A phenylalanine sits in a short loop between two helices, with a second one just two places along. They belong to our target, 7,8-dihydroneopterin aldolase from Lactobacillales, an enzyme of folate synthesis.

Here is the target: MGKIKLNNMQFHTYNGVLVEEKKIGQRIQIDVEIQYPIETQVHDDDLTTTISYADVYDDVANFVNEFNFNLIESVANGLLQLLLAKYPMAEAMTVRIRKVGVPIAGIFDNMEIEVSGVNQHDTK

And here is the starting nanobody, numbered straight along its chain: QVQLQESGGGLVQPGGSLRLSCAASGTSGNINVAGWYRQAPGKERELVASILGEDLIMYAESVEGRFTISRDNVKNTLYLQMNSLKPEDTAMYYCRDFLEDSWGQGTQVTVSS

Folding the sequences together gives this model.
């Protein structure tokens, strides 16, 4: 079982519950991990036997640009459900989203939300 | 592969209400990440309301408090209840299934004084 990882994709978004987050926006960082049986499915040096990370990146970018949820948990859940549905050949996915520069009193590098899901092979 | 059919558009006076429906059919049939877009003449198509997963709902700021998106999973139908309509809401309204990137043909909404 292999993994395809898109690490630290960065976007400027206008999500959040605070008025300042919605007006000024904020930078988020997104990881996507895809469990895919690379060892057994990828053959003949053929792109059609793998999952295109370029296509996955485009899906993530489009999702983030189209939707302004109040909560990054909602961004993570929505993105996970989108990707699981679009890539049924993937066995599982993990989405991590980090807020950088959180307007909370405290000392830390960032906050991170992680969600994971599996594909059922008969999802229609 | 999913096919979308919008209905419920029409001519209405300012302050009036309309309810749009988007019936989904096809081999996949299941609306899970979907939304309503609109396009006024000479303008870009814009997202009006979306429903993602079970209960993640968003609205454009211009319609928040006036429009309500909902989904009936038994009928596989997406709805947009539009209240307190304004002339600025005049547009062709489209249903989109974001997962398969499928669009309906649209239904015209005209709000005229």
């Amino acid at each position: 079982m292999g993994k395809i990882k898109l690490n630290n994709m960065q976007f400027h978004t206008y999500n959040g519950v605070l008025v300042e987050e919605k007006k000024i926006g904020q930078r988020i960082q997104i990881d996507v991990e895809i469990q895919y049986p690379i060892e057994t499915q990828v053959h003949d040096d053929d792109l059609t036997t793998t999952i295109s990370y370029a296509d996955v990146y485009d899906d993530v970018a489009n999702f983030v640009n189209e939707f302004n949820f109040n909560l990054i948990e909602s961004v993570a859940n929505g993105l996970l459900q989108l990707l699981l549905a679009k890539y049924p050949m993937a066995e599982a996915m993990t989405v991590r989203i980090r807020k950088v520069g959180v307007p909370i009193a405290g000392i830390f590098d960032n906050m991170e939300i992680e969600v994971s899901g599996v594909n059922q092979h008969d999802t229609k | 592969q999913v096919q979308l059919q919008e209905s419920g558009g029409g001519l209405v006076q300012p302050g009036g209400s309309l309810r749009l429906s988007c019936a989904a059919s096809g081999t996949s049939g299941n609306i899970n990440v979907a939304g309503w877009y609109r396009q006024a003449p000479g303008k870009e198509r814009e997202l009006v309301a979306s429903i993602l997963g079970e209960d993640l709902i968003m609205y454009a700021e211009s319609v928040e408090g006036r429009f309500t998106i909902s989904r009936d999973n038994v009928k596989n139908t997406l709805y947009l209840q539009m209240n307190s309509l304004k002339p600025e809401d005049t547009a062709m309204y489209y249903c989109r299934d974001f997962l398969e990137d499928s669009w309906g043909q649209g239904t015209q909404v005209t709000v005229s004084s």

Every structure and binding effect you will see was computed, and these predictions may be mistaken. A script chose the mutations, making each mutant from the current lead, the best design up to that point.

We began with L56A, in the binder's CDR2 loop. The starting design had no reliable pose, so Leu56 had no known partners. The mutant was predicted to keep about the same affinity. Ala56 only grazed the target's Asn77 and Gly78, and the starting design remained the current lead.

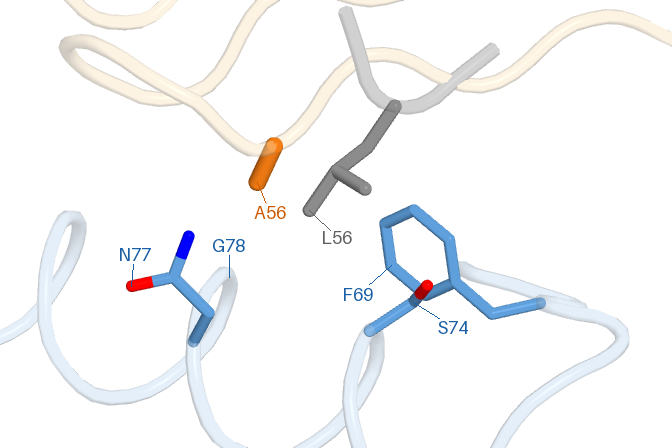
L56A near target Phe69, Ser74, Asn77 and Gly78, with the old side chain gray, the new one orange and the target's residues blue. Dashes in these pictures mark polar contacts in a single prediction; the text follows the consensus of the predictions, so the two can differ.

Next came F98V, in CDR3, where the old ring likewise had no dependable contacts. With valine present, the modelled hold on the target stayed much as it was. Val98 rested against the target's Phe67, apparently to little benefit.

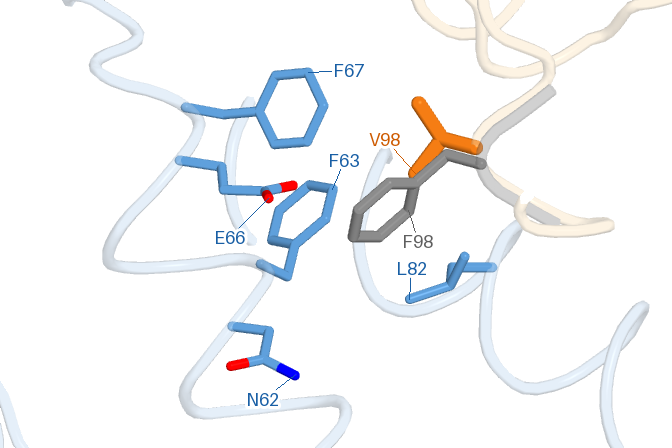
F98V with target Phe63, Glu66, Phe67 and Leu82.

F98L replaced that same unplaced ring with leucine. The predicted complex was about as tight as before. Leu98 also met Phe67, so either aliphatic side chain could reach it without improving the design.

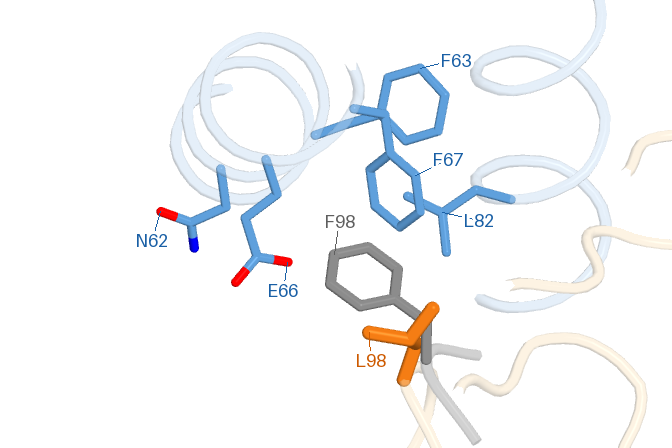
F98L with target Phe63, Glu66, Phe67 and Leu82.

Then we had L52K in CDR2 together with F98I, again at positions with no established partners. This mutant was predicted to lose affinity, and it found no convincing pose. Burying a lysine is costly, but we had no contacts to explain the loss and could not single out either mutation.

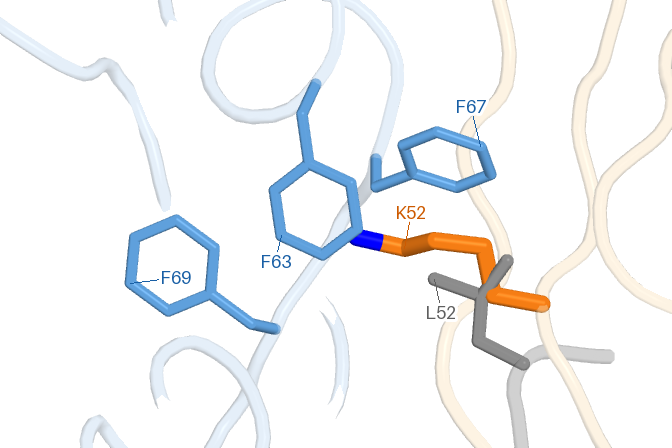
L52K with target Phe63, Phe67 and Phe69.

L56R and L99F replaced two leucines, in CDR2 and CDR3, neither with a settled place on the target. With both present, the computed hold loosened. The pose stayed uncertain and the cause unclear, so neither mutation was kept.

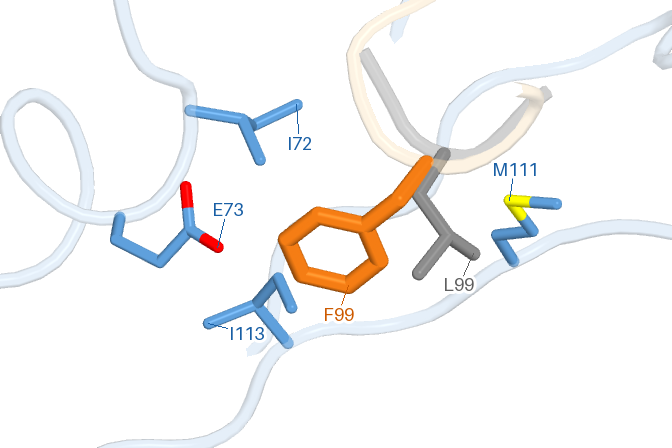
L99F with target Ile72, Glu73, Met111 and Ile113, the old binder laid onto the new pose.

S28Y took us to CDR1 and a serine with no known contacts. When tyrosine went in, the predicted complex was essentially no different, and there was still no trustworthy pose.

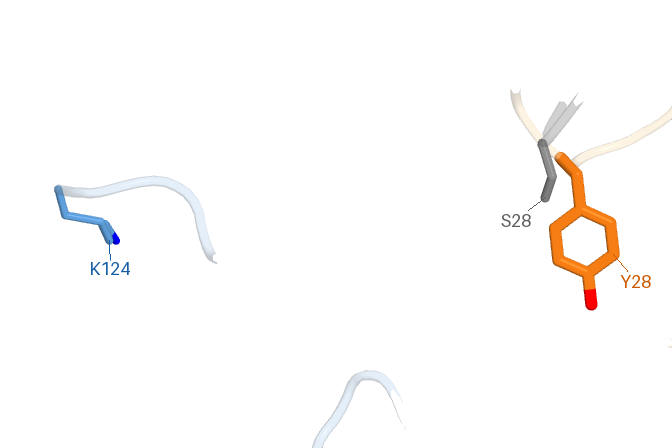
S28Y with target Lys124.

Back in CDR2, M58Y replaced a methionine that had no defined partners either. This mutant was predicted to gain a great deal of affinity. Tyr58 lay against the target's Phe67, Asn68 and Phe69, and hydrogen-bonded to the backbone of Asn68. Consider what tyrosine offers such a loop: a flat ring for the aromatic neighbours and a hydroxyl for exposed backbone. That combination probably settled the pose, and the mutant became the current lead.

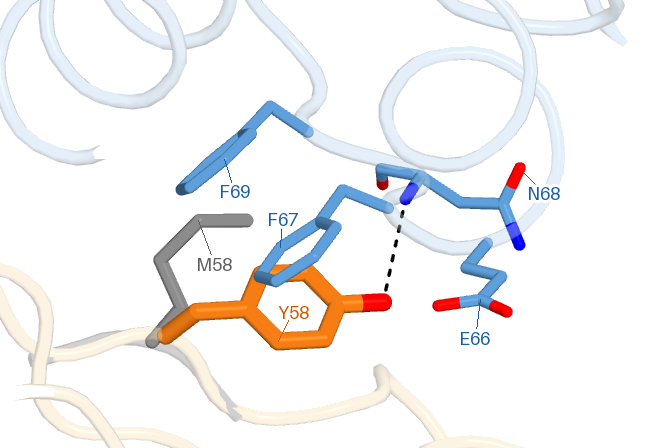
M58Y with target Glu66, Phe67, Asn68 and Phe69, the old binder laid onto the new pose.

L99V shortened a CDR3 leucine that now leaned on the target's Ala85 and Lys86. With valine there, the modelled hold tightened. Val99 kept the contact with Ala85. Elsewhere, the binder's Val33 reached Leu82, its Leu52 reached Phe69, and its Asp101 formed a salt bridge with Lys86. The smaller side chain may have let the binder sit more snugly against the helix. We carried L99V forward.

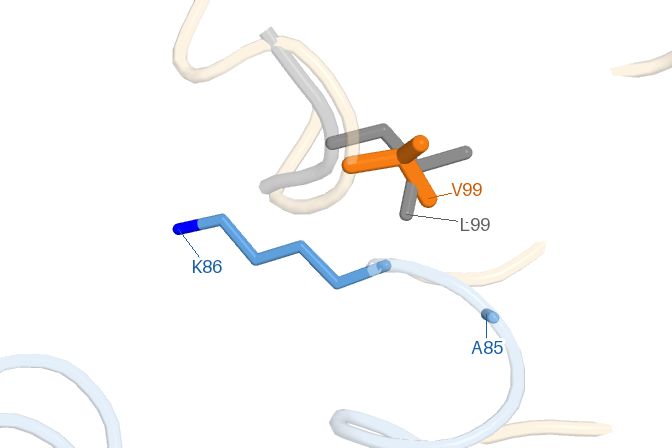
L99V with target Ala85 and Lys86.

V33F and E100S arrived together. Val33, in CDR1, touched the target's Leu82, while Glu100, in CDR3, had no lasting contact. The predicted complex was about as tight as the current lead's. Phe33 spread across Gln81, Leu82 and Ala85, and Ser100 stayed free. The backbone of the binder's Phe98 gained a hydrogen bond to Lys86, but its Leu52 left Gly78. Perhaps gains and losses cancelled, and the pair was not kept.

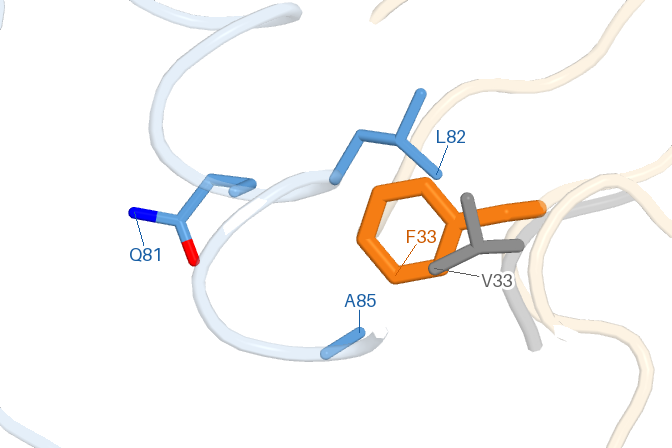
V33F with target Gln81, Leu82 and Ala85.

L56F and Y58N both changed CDR2. Leu56 had rested on the target's Phe69 and Asn77, and Tyr58 had covered the loop from Phe67 to Phe69. The mutant was predicted to lose a great deal of affinity. Phe56 kept the leucine's partners, but Asn58 lost both Phe67 and the backbone hydrogen bond, and the binder's Asp101 parted from Lys86. Given what M58Y had done alone, I would suspect the missing tyrosine, although this pair could not isolate it.

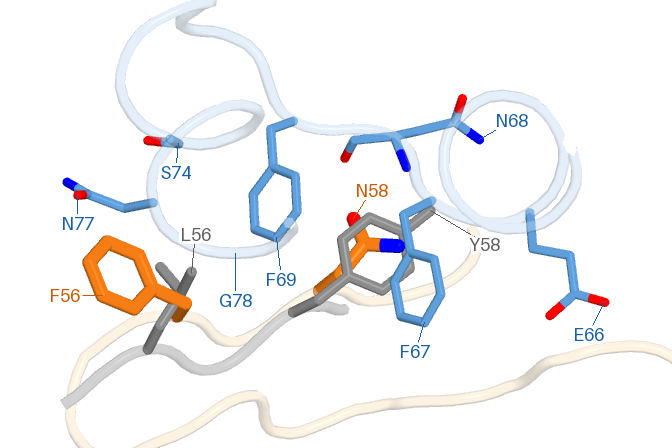
L56F and Y58N with target Glu66, Phe67, Asn68, Phe69 and Asn77.

F98Y added a hydroxyl to a ring that touched the target's Phe67 and Leu82. With it present, the computed hold was largely unchanged, and the current lead stood. Tyr98 kept both partners. The salt bridge from Asp101 to Lys86 disappeared, which suggested that it was not essential.

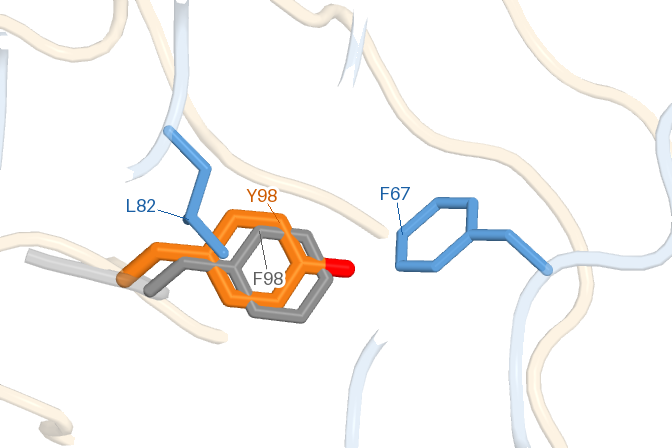
F98Y with target Phe67 and Leu82.

Then V33F was paired with F98L. Val33 had touched the target's Leu82, and Phe98 had touched both Leu82 and Phe67. When the two mutations were introduced, the predicted complex was tighter. Phe33 again covered Gln81, Leu82 and Ala85, while Leu98 only brushed Phe67, Leu82 and Lys86, and the binder's Leu52 left Gly78.

Notice that both positions had faced Leu82, so shrinking one may have made room for a ring at the other. Each mutation had appeared before in a different setting without benefit, and neither could take the credit alone. This mutant became the current lead.

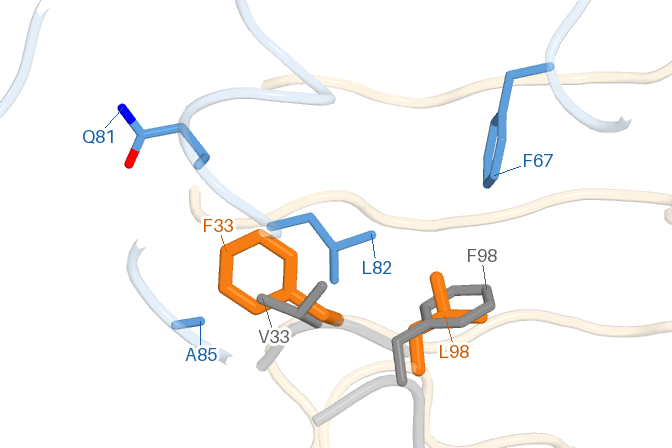
V33F and F98L with target Phe67, Gln81, Leu82 and Ala85.

E100S returned by itself, removing the charge from a glutamate with no steady partner. The mutant was predicted to keep roughly the same affinity. Ser100 found no partner either, which probably explains why.

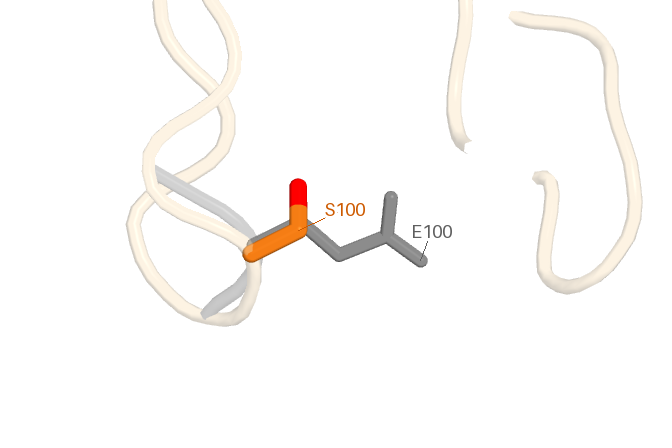
E100S, with no target residue close enough to draw.

I31L reshaped a CDR1 side chain that made no lasting contact. With leucine in place, the modelled hold stayed about the same. Leu31 also lay outside the interface, where its branching presumably mattered little.

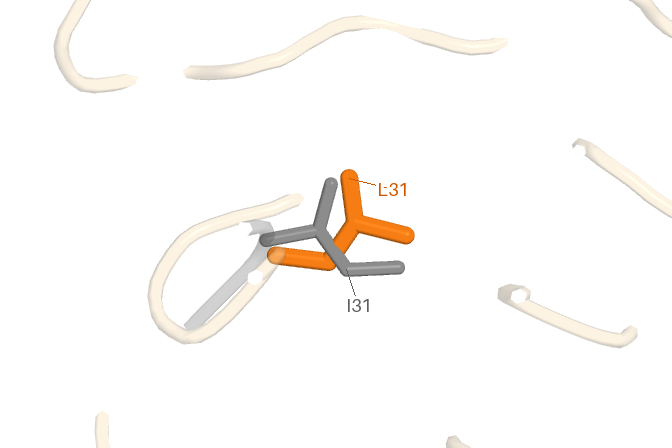
I31L, with no target residue within drawing range.

Next door, N32D put a negative charge on another position that did not engage the target. The predicted complex was scarcely different, and Asp32 found nothing on the target to pair with.

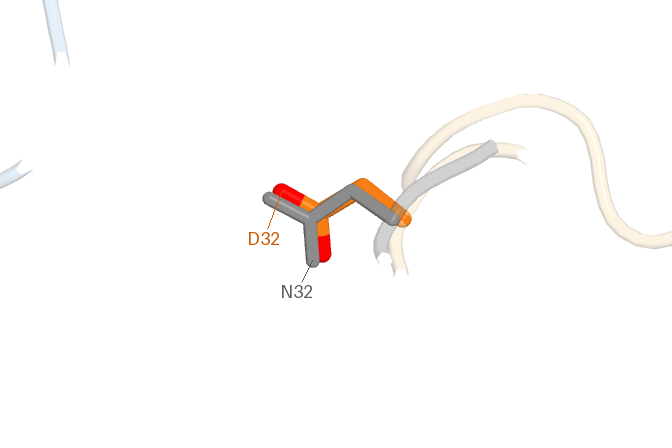
N32D, with no target residue near enough to show.

G29N gave a side chain to a CDR1 glycine that had no stable contact. This mutant was expected to retain the affinity of the current lead. Asn29 stayed clear of the target, and the loop seemed able to spare the glycine's flexibility.

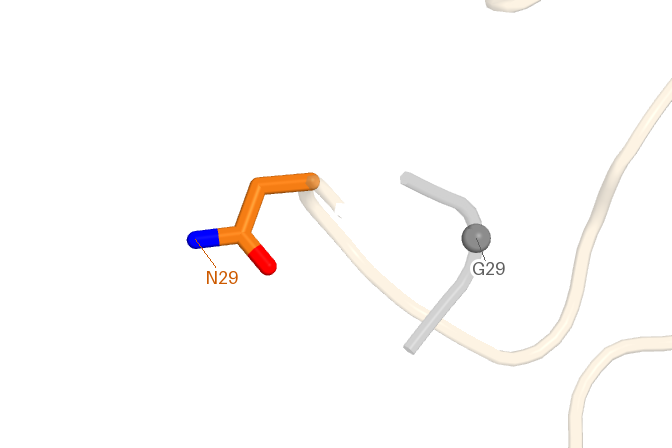
G29N, the old binder laid onto the new pose, with no target residue close enough to draw.

The same G29N, at that unengaged glycine, was then combined with I57L in CDR2, where Ile57 just skimmed the target's Phe69. With both present, the computed hold barely moved. Asn29 remained free and Leu57 skimmed the same ring, leaving the interface much as it had been.

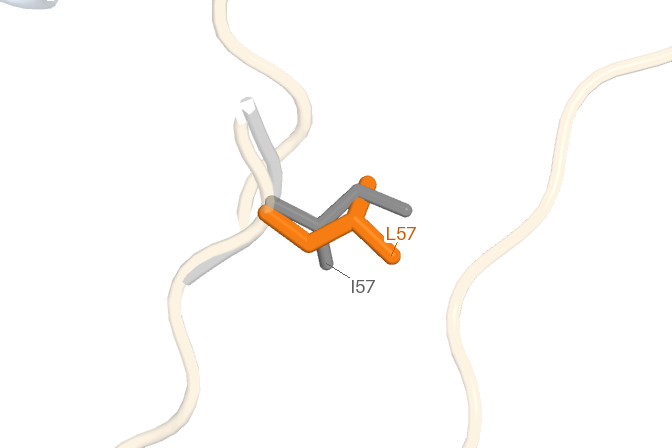
I57L, with no target residue near enough to show.

S28P put a rigid proline in place of a CDR1 serine with no steady partner. Once it was introduced, the predicted complex was about as tight as before. Pro28 made no lasting contact either, so any stiffening probably happened away from the interface.

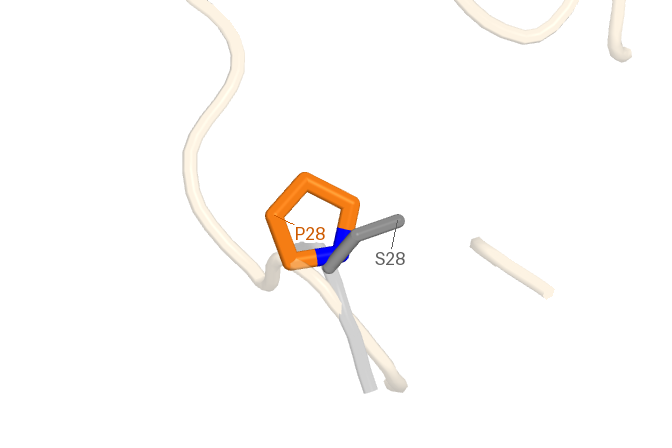
S28P, with no target residue within drawing range.

So the best design overall carried V33F, M58Y, F98L and L99V. It was predicted to bind far better than the starting nanobody, and its modelled interface was a confident one.

Here is its sequence: QVQLQESGGGLVQPGGSLRLSCAASGTSGNINFAGWYRQAPGKERELVASILGEDLIYYAESVEGRFTISRDNVKNTLYLQMNSLKPEDTAMYYCRDLVEDSWGQGTQVTVSS

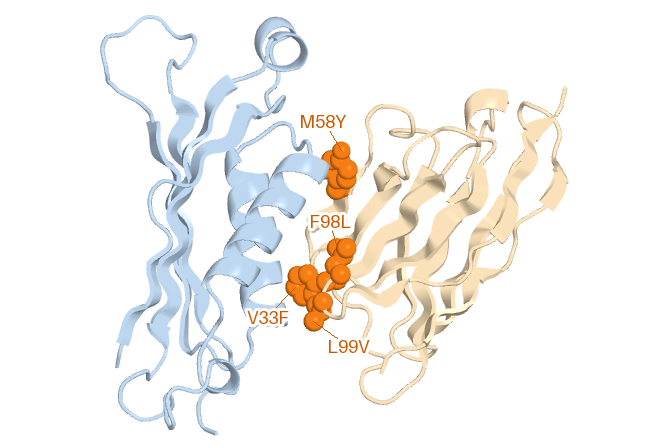
The whole final complex, with the target pale blue, the binder pale orange and the side chains that differ from the start as orange spheres.

What, then, does this target want? Above all, the predictions favored tyrosine at binder position 58, covering the target's loop from Phe67 to Phe69 and hydrogen-bonding to the Asn68 backbone. Around it, the binder's Leu52 met Phe63, Phe67 and Phe69, its Leu56 met Phe69 and Ser74, and its Ser50 met Phe67. The framework joined in, with Leu47 against Glu66 and Phe67. The target's Glu66 also took a hydrogen bond from the binder's Tyr37 and a salt bridge from Arg96 in CDR3, though none of these framework or charged partners was varied.

On the helix bearing the target's Gln81, Leu82, Ala85 and Lys86, the models favored hydrophobic side chains of well-matched size: a compact valine at binder position 99, and phenylalanine at 33 accompanied by leucine at 98. The mutations tried at 28, 29, 31, 32, 57 and 100 offered no predicted gain.

The predictions argued most strongly against trading Tyr58 for a small polar residue. They also gave reason for caution about putting positive charges in place of Leu52 or Leu56, remembering that each of those losses came with a second mutation. What they favored was close, mostly hydrophobic packing, anchored by a tyrosine on the target's aromatic loop.